The target is a SAV0927 family protein from Bacillaceae.

Target sequence: MFESIYAVDEFSNVQHLGYATEERIYNFTLVFSEQFFGKTMVICLQTGKSTLLDFDDVRNISVIKKAFHIKEDPSAHEISALLLSKIPRSNHFEEYS

Starting antibody Fv, numbered sequentially along each chain: VH: QVQLQQSGAELVKPGASVKLSCKASGYTFSIDFMNWVRQRPEQGLEWIGWILTDNGDTQYNEKFKGKATLTTDTSSSTAYMQLSRLTSEDSAVYFCARTGLSMAFDYWGQGTLVTVSA VL: DIVMTQSPATLSVTPGDRVSLSCRASQSVSSLLHWYQQKSHESPRLLIKYASTLHSGIPSRFSGSGSGSDFTLSINSVEPEDVGVYYCQNTLYFLFTFGAGTKLELK

Predicted complex (target, then binder):
């Protein structure tokens, strides 16, 4: 027996991107949702690993290395740069007044 | 080949603002960070900030927040830096530098001399 | 903020000397450390990326080593054209901080 705590419908933007290093190809799917509280869901299709990342997370190669099992600093840094270009900054919403 | 052509020298009075430009030509990388660097006379390099040219996101060195404002015009492949409330300590050469995926500054403009004089 | 400390401030050399330039970070930057050379009245140029990878077109007499917080740029036989200022730069967190530079000059 289970009870619903909440249920919310939304229309969300989803981006699919491919990235190649000299060592391998990464395929990422990014899901943008208000339910992620300022983070973006990043899914690596090769490994099935997914994690919620924000702008500050993706600037940190240690976070990227752990999330996607990347060993080499240059590769992690390049993936960080790619994700930085796609993930919005974690500013609070200024559309209120 | 990638070339960064910067605008010409500026002579301005204290308290004024100046807007410097950096026009890119040749290939661009799929990820494109335009950086700005200050070098005061006989001093080292100081990183000012970067702008992502395709979405306009910026990151500044805390020292330059409120002093420098970075913008781009993608239709002309030109990055801009506005420096406000200039003082004599802002007299320097200002470089633009673009990165590839390695995030190393392997493409540099020729520099723009800004002289702030009463 | 990460502080990059370069030593010595000035290094006087004779052509043919083997030299080493030091760069220390106030915290670990992993291998996210690059080296630049700036000759008089020129823009900087990239020498070494990611602590040890020689940039295309740079002479093999240049090499880099280190990781974490201690890094070294080496020139195994200095040429007269190597006169200039050498800067290290970290890129951790995409905050691109330079060291103060080491001036290499001829005796």
């Amino acid at each position: 027996m289970f009870e619903s705590i909440y249920a919310v419908d939304e229309f969300s933007n989803v981006q699919h991107l491919g990235y190649a290093t000299e060592e391998r190809i990464y395929n990422f799917t990014l899901v943008f949702s208000e339910q992620f509280f300022g983070k973006t869901m990043v899914i690596c299709l090769q490994t099935g690993k997914s994690t919620l990342l924000d702008f500050d997370d993706v600037r940190n190669i240690s976070v990227i290395k752990k999330a996607f099992h990347i060993k080499e600093d240059p590769s992690a840094h390049e993936i960080s740069a790619l994700l930085l270009s796609k993930i919005p900054r974690s500013n609070h919403f200024e559309e209120y007044s | 080949q990638v070339q960064l052509q910067q605008s010409g020298a500026e002579l301005v009075k204290p308290g004024a603002s100046v807007k410097l430009s950096c026009k890119a030509s040749g290939y661009t990388f799929s990820i494109d960070f335009m950086n700005w660097v200050r070098q005061r006379p006989e001093q080292g390099l100081e990183w000012i900030g970067w702008i992502l040219t395709d979405n306009g996101d910026t990151q500044y060195n805390e020292k330059f927040k409120g002093k420098a404002t970075l913008t781009t015009d993608t239709s002309s492949s030109t990055a801009y830096m506005q420096l406000s409330r200039l003082t004599s300590e802002d007299s320097a050469v200002y470089f633009c530098a673009r990165t590839g995926l390695s995030m190393a500054f392997d493409y540099w403009g020729q520099g723009t001399l800004v002289t702030v004089s009463a | 903020d990460i502080v990059m400390t370069q030593s010595p401030a000035t290094l006087s050399v004779t052509p043919g000397d083997r030299v080493s330039l030091s760069c220390r970070a106030s915290q670990s930057v992993s291998s996210l450390l690059h080296w630049y050379q700036q000759k008089s009245h020129e823009s900087p140029r990239l020498l070494i990326k990611y602590a040890s990878t020689l940039h295309s077109g740079i002479p093999s007499r240049f090499s880099g080593s280190g990781s974490g917080s201690d890094f070294t740029l080496s020139i195994n036989s200095v040429e007269p054209e190597d006169v200039g200022v050498y800067y290290c730069q970290n890129t951790l967190y995409f905050l691109f901080t330079f060291g103060a530079g080491t001036k290499l000059e001829l005796k």

All structures and changes in binding described here are computed predictions, not measurements.

The first step is VL L95→W in CDR-L3, after which the predicted affinity for the target is about the same. The leucine only grazes target R59, and the tryptophan finds no stable partner, so its larger ring seems to add nothing. Nearby, hydrogen bonding to target D73 passes from VL S31 to VL S30, and VL Y50 shifts its hydrogen bond from target H77 to E78. The starting design remains the parent sequence, the best so far and the basis of the next step.

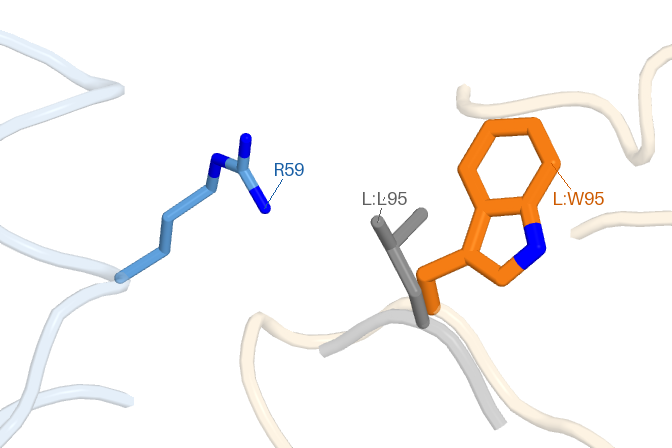
VL L95→W beside target R59, with the old side chain in gray, the new one in orange and the target in blue. Throughout, dashed lines are the polar contacts of just the one model drawn; only those that persist from model to model count as bonds in the text.

In this model, VH I31→D in CDR-H1 together with VL L95→A appears to leave the binder worse at binding the target. The aspartate exchanges packing against target L82 for a salt bridge with K86, the alanine makes no lasting contact, and VH M103 loses target A81. A surface salt bridge may repay little of the cost of desolvating its charges, but either substitution could be responsible. Neither is kept.

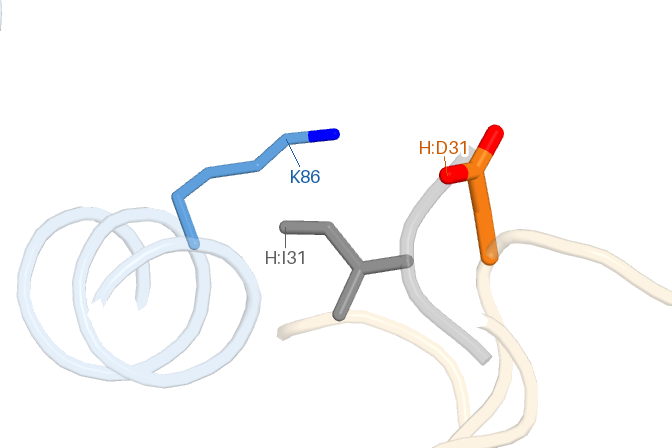
VH I31→D near target K86, with the old binder laid onto the new pose.

If VL L32→K in CDR-L1 and VL Y50→I in CDR-L2 were made, binding would probably be severely compromised. In the parent sequence, VL L32 lies against target I61 and H77, while VL Y50 covers target P74 and H77 and hydrogen-bonds to the latter. The variant cannot be placed reliably, so its contacts are unknown. A charge in a largely nonpolar contact and the loss of the phenol ring are both plausible causes, and the pair is discarded.

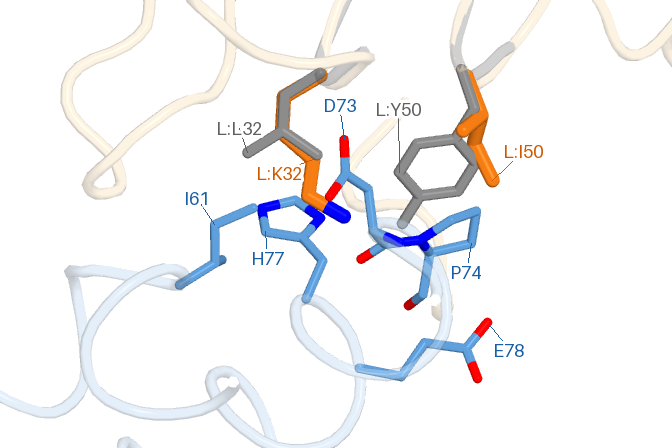
VL L32→K and VL Y50→I, laid onto the earlier pose, with target I61, D73, P74, H77 and E78.

In the event of VL L32→Y and VL Y50→E, affinity will probably decrease sharply. Again no dependable pose emerges. Tyrosine may be too bulky for the leucine's place beside target I61 and H77, and glutamate would replace an aromatic ring with a negative charge near target E78. The two effects cannot be separated, and the parent sequence stands.

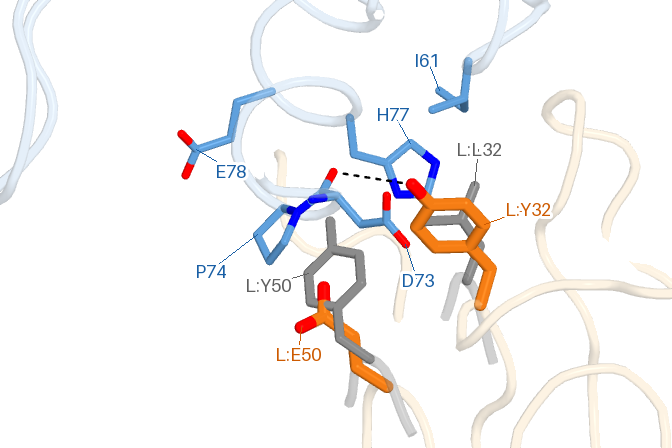
VL L32→Y and VL Y50→E with target I61, D73, P74, H77 and E78.

After VH T99→A in CDR-H3 and VL S30→H in CDR-L1, the predicted affinity is higher. The serine only brushes target I61 and D73, whereas the histidine ring rests on I61. Neighboring VL S31 gains packing against target D73, although VH M103 loses target A81. VH position 99 has no steady contact with either side chain. Fuller CDR-L1 packing is the visible explanation, but an indirect effect of the alanine on loop shape is also possible. Both substitutions enter the parent sequence.

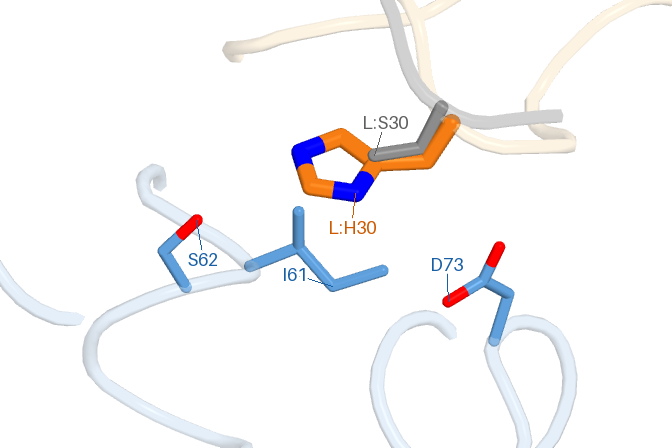
VL S30→H with target I61, S62 and D73.

In this model, VH D57→Y in CDR-H2 with VH L101→A in CDR-H3 appears to leave binding no better or worse. The tyrosine turns a glancing contact with target R89 into packing against F55 and R89. The alanine gives up most of the leucine's contact with target E78, A81 and L82, and VH Q59 loses its hydrogen bond to target R89. Gains and losses may cancel, or each may be small. The pair is not retained.

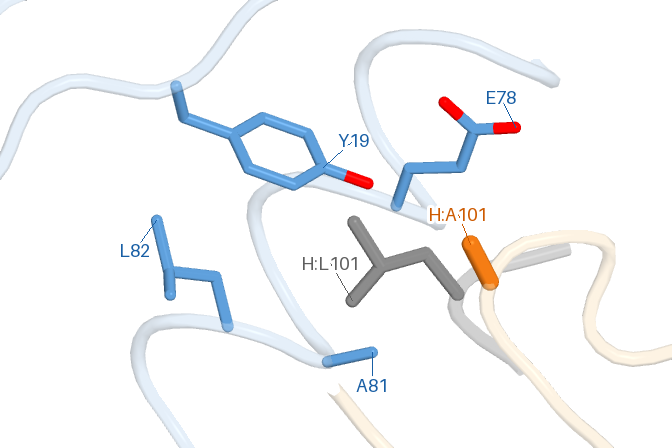
VH L101→A with target Y19, E78, A81 and L82.

If VL L32→F alone were made, binding would probably be greatly compromised. The phenylalanine still meets target I61 and H77 and also reaches D73, but VL H30 loses target I61 and VL T91 loses a hydrogen bond to target H77. Because the side chain stays hydrophobic, the likely problem is shape, with a rigid ring displacing its neighbors where leucine fits. The leucine stays.

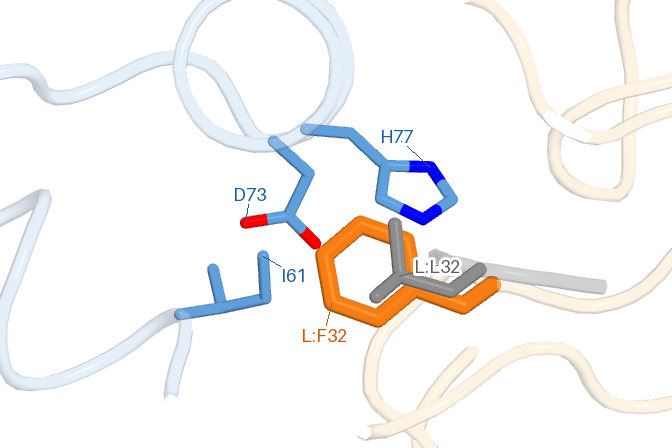
VL L32→F with target I61, D73 and H77.

In the event of VH I31→V, affinity will probably increase. The isoleucine lies against target L82 and S85, while the valine, one carbon smaller, only skims K86. VH M103 also loosens its contact with target H77. These losses do not explain the gain, although a smaller nonpolar residue might let CDR-H1 settle more easily. The valine is carried into the parent sequence.

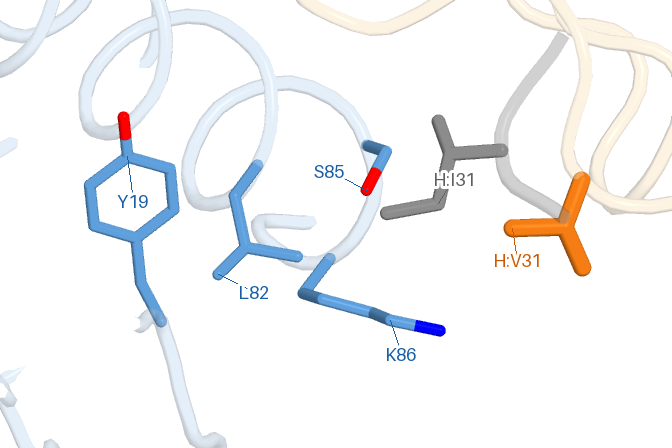
VH I31→V with target Y19, L82, S85 and K86.

After VH D57→N, the modelled affinity is essentially the same. The aspartate sits against target R89, whereas the neutral amide makes only faint contact with target F55, I87, P88 and R89. The hydrogen bond from VH Q59 to target R89 also disappears. Neither that bond nor a negative charge beside the arginine therefore seems essential. The parent sequence is unchanged.

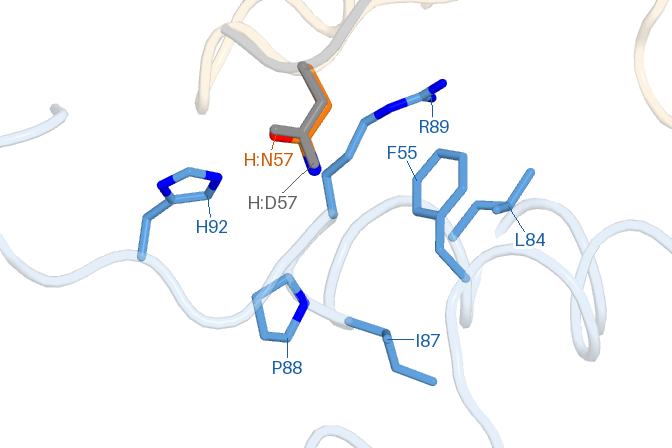
VH D57→N with target F55, I87, P88 and R89.

In this model, VH V31→I with VH D57→F appears to make the antibody a poorer binder. The isoleucine regains target L82, the phenylalanine takes over the aspartate's packing against target R89, and VH Q59 again loses its hydrogen bond. Undoing the favorable valine substitution could be enough to account for the decline, so the phenylalanine cannot be judged separately. Both are dropped.

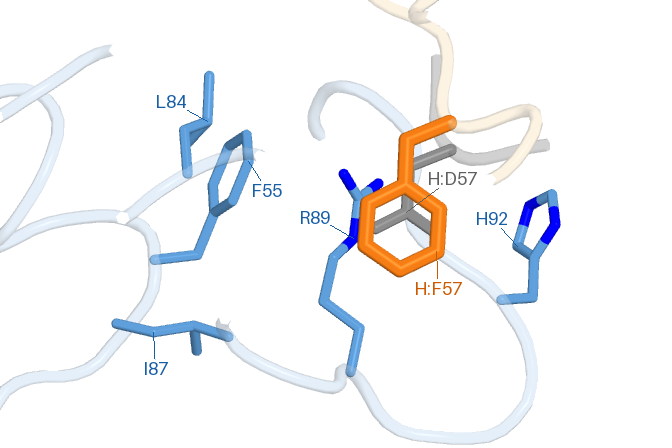
VH D57→F with target F55, L84, I87 and R89.

If VH S102→E in CDR-H3 and VL L32→N were made, binding would probably be badly impaired. The variant has no trustworthy pose, leaving only the old contacts to interpret. The serine lies at the edge of target H77 and E78, where glutamate could meet charge repulsion. Asparagine is close to leucine in size but would present a polar amide to target I61. Either could be damaging, and neither is adopted.

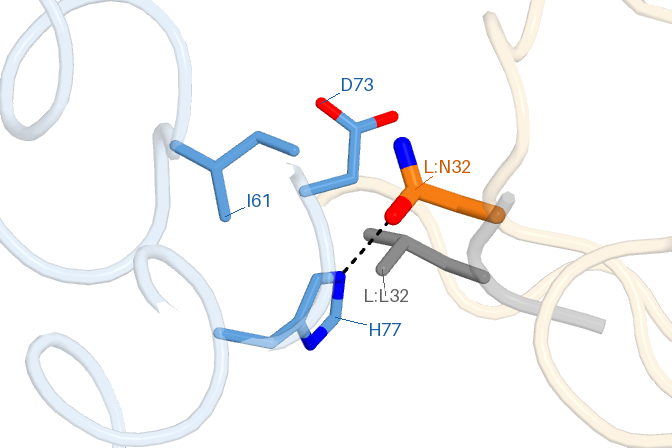
VL L32→N with target I61, D73 and H77.

In the event of VL Y50→R together with VL Y93→S in CDR-L3, affinity will probably fall steeply. In the parent sequence, VL Y50 now spans target P74, H77 and E78 and hydrogen-bonds to E78. VL Y93 leans on target N60 and forms a backbone hydrogen bond to R59. The variant's placement is too uncertain to give new contacts. Removing both rings plausibly costs much of this packing, and the tyrosines are kept.

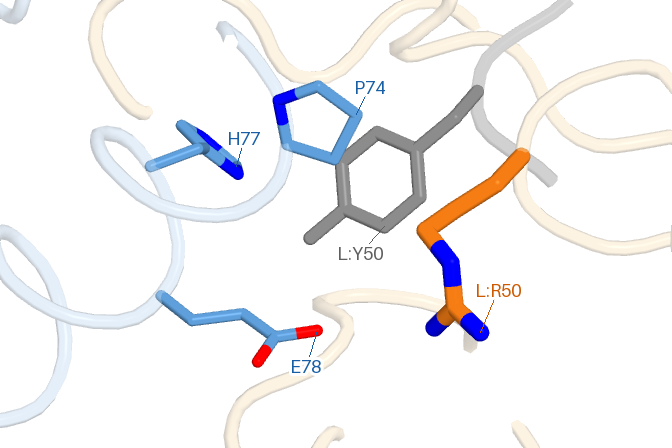
VL Y50→R with target P74, H77 and E78.

After VH S102→G, the computed affinity is lower. Serine and glycine both make only marginal contact with target H77 and E78, and no other contact changes, so the interface offers no explanation. Glycine may make CDR-H3 more flexible and thus more costly to order on binding. The serine remains.

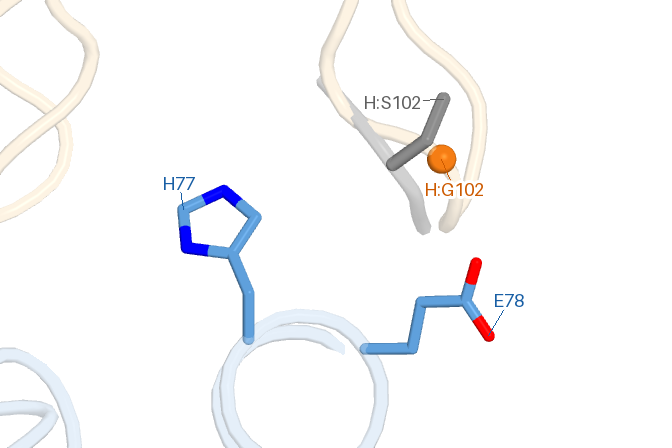
VH S102→G with target H77 and E78.

In this model, VL Y50→G appears to leave the binder far worse at binding the target. Glycine keeps neither the packing across target P74, H77 and E78 nor the hydrogen bond to E78. VL S31 also loses its packing against target D73, VL T91 its hydrogen bond to target H77, and VH D57 its contact with target R89. This step isolates the tyrosine and suggests that it anchors the binder on this helix, consistent with the paired substitutions that also remove it. The glycine is rejected.

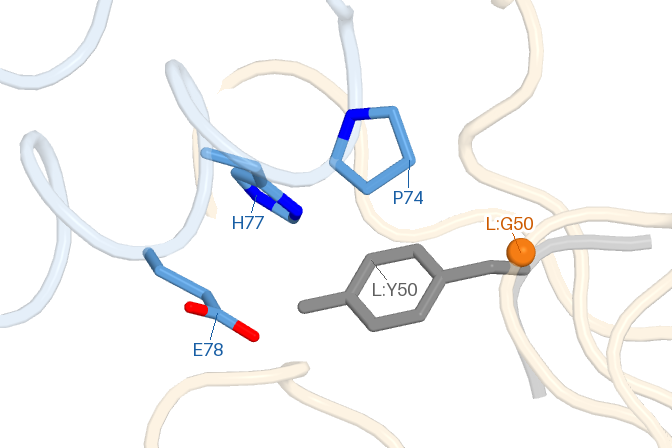
VL Y50→G with target P74, H77 and E78.

If VL H30→Y were made, binding would probably be largely untouched. Both rings lie against target I61 and D73, and the only contact lost is between VH D57 and target R89. The position seems to accept either flat ring, with no evident benefit from the hydroxyl. The parent sequence keeps histidine.

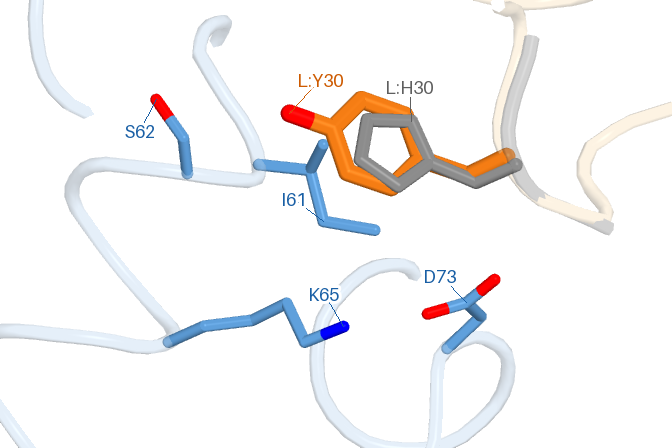
VL H30→Y with target I61, S62, K65 and D73.

In the event of VH M103→L in CDR-H3 combined with VL H30→Y, affinity will probably stay put. The leucine makes firmer contact with target H77 than the methionine does, and the tyrosine again reproduces the histidine's contacts. Since the tyrosine alone makes little difference, the leucine is probably near neutral too, despite its added packing. Neither is carried forward.

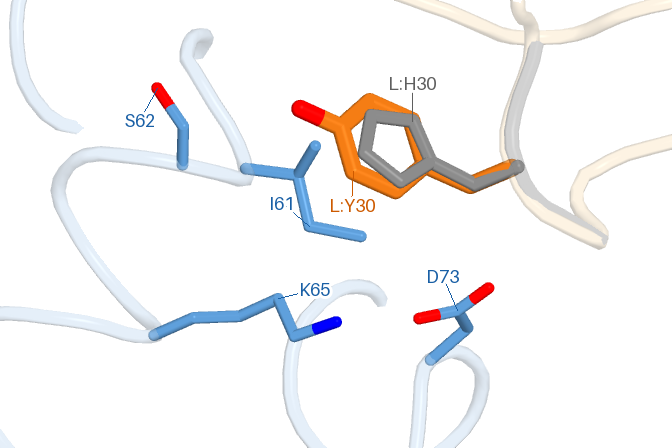
VL H30→Y in the paired variant, with target I61, S62, K65 and D73.

After VH L52→I in CDR-H2, the expected affinity is about the same. Both isomers rest against target S85, and VH M103 regains packing against target H77 without apparent benefit. Where the side chain branches seems to matter little here, and the leucine is retained.

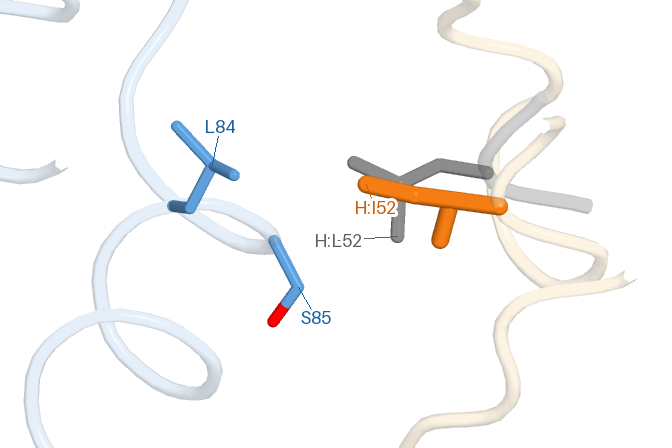
VH L52→I with target L84 and S85.

In this model, VH F29→S in CDR-H1 with VL T91→I in CDR-L3 appears to leave the binder neither better nor worse. VH position 29 has no stable target contact before or after. The isoleucine replaces the threonine's hydrogen bond to target H77 with packing, and VH F33 loses target A81. Nonpolar contact may compensate for the bond, although the pairing leaves this uncertain. The parent sequence stands.

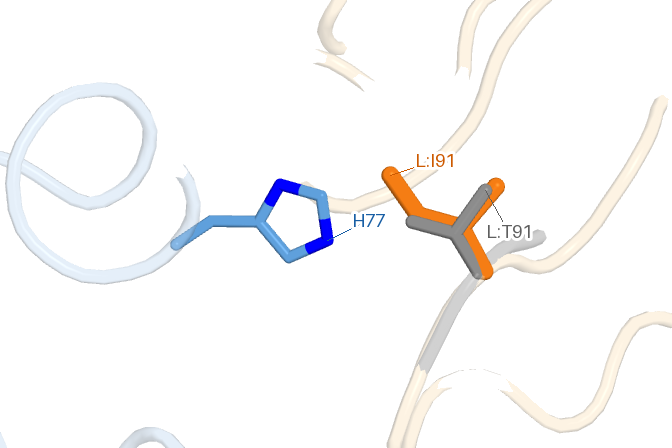
VL T91→I with target H77.

The best design overall carries VH I31→V, VH T99→A and VL S30→H. It is predicted to bind better than the starting design, and its interface is modelled with confidence.

Final sequence: VH: QVQLQQSGAELVKPGASVKLSCKASGYTFSVDFMNWVRQRPEQGLEWIGWILTDNGDTQYNEKFKGKATLTTDTSSSTAYMQLSRLTSEDSAVYFCARAGLSMAFDYWGQGTLVTVSA VL: DIVMTQSPATLSVTPGDRVSLSCRASQSVHSLLHWYQQKSHESPRLLIKYASTLHSGIPSRFSGSGSGSDFTLSINSVEPEDVGVYYCQNTLYFLFTFGAGTKLELK

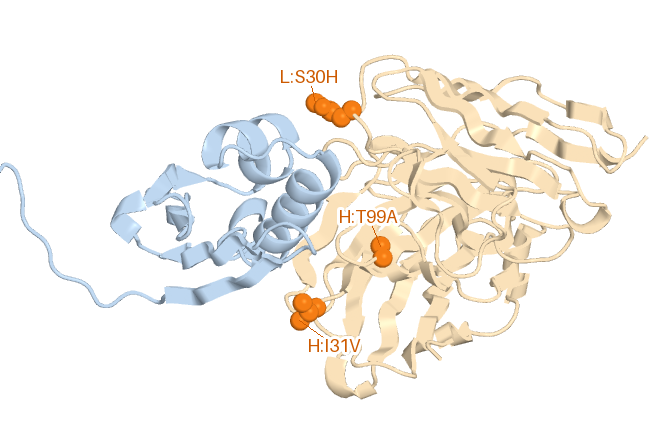
The whole final complex, with the target in pale blue, the binder in pale orange and the side chains that differ from the start as orange spheres.

The predictions favor a binder that fits closely around target I61 and the helical stretch from D73 to E78. The clearest preferences are tyrosine at VL 50, supplying a ring and a hydrogen bond, and leucine at VL 32, supplying a nonpolar side chain of moderate size. Histidine or tyrosine suits VL 30, though the histidine's gain is seen only alongside VH A99. Valine is favored over isoleucine at VH 31, and serine over glycine at VH 102.

The modelled interface also rests on VL S31 at target D73, VL Y93 at target R59 and N60, and VH T58 at target R89. VL F94, VH F33, VH W50 and VH L101 cover the nonpolar patch around target A81, L82 and L84. None of these binder residues is varied alone, so their individual importance is unknown. There appears to be some freedom at VH 52, 57 and 103 and at VL 91 and 95.

The predictions argue against removing VL Y50 or placing an aromatic ring at VL 32. Charged or polar residues at VL 32 and acidic ones at VH 31 or 102 also look unfavorable, though only on the evidence of paired substitutions. Added contacts do not reliably raise predicted affinity, and preserving the fit around target H77 appears to matter more.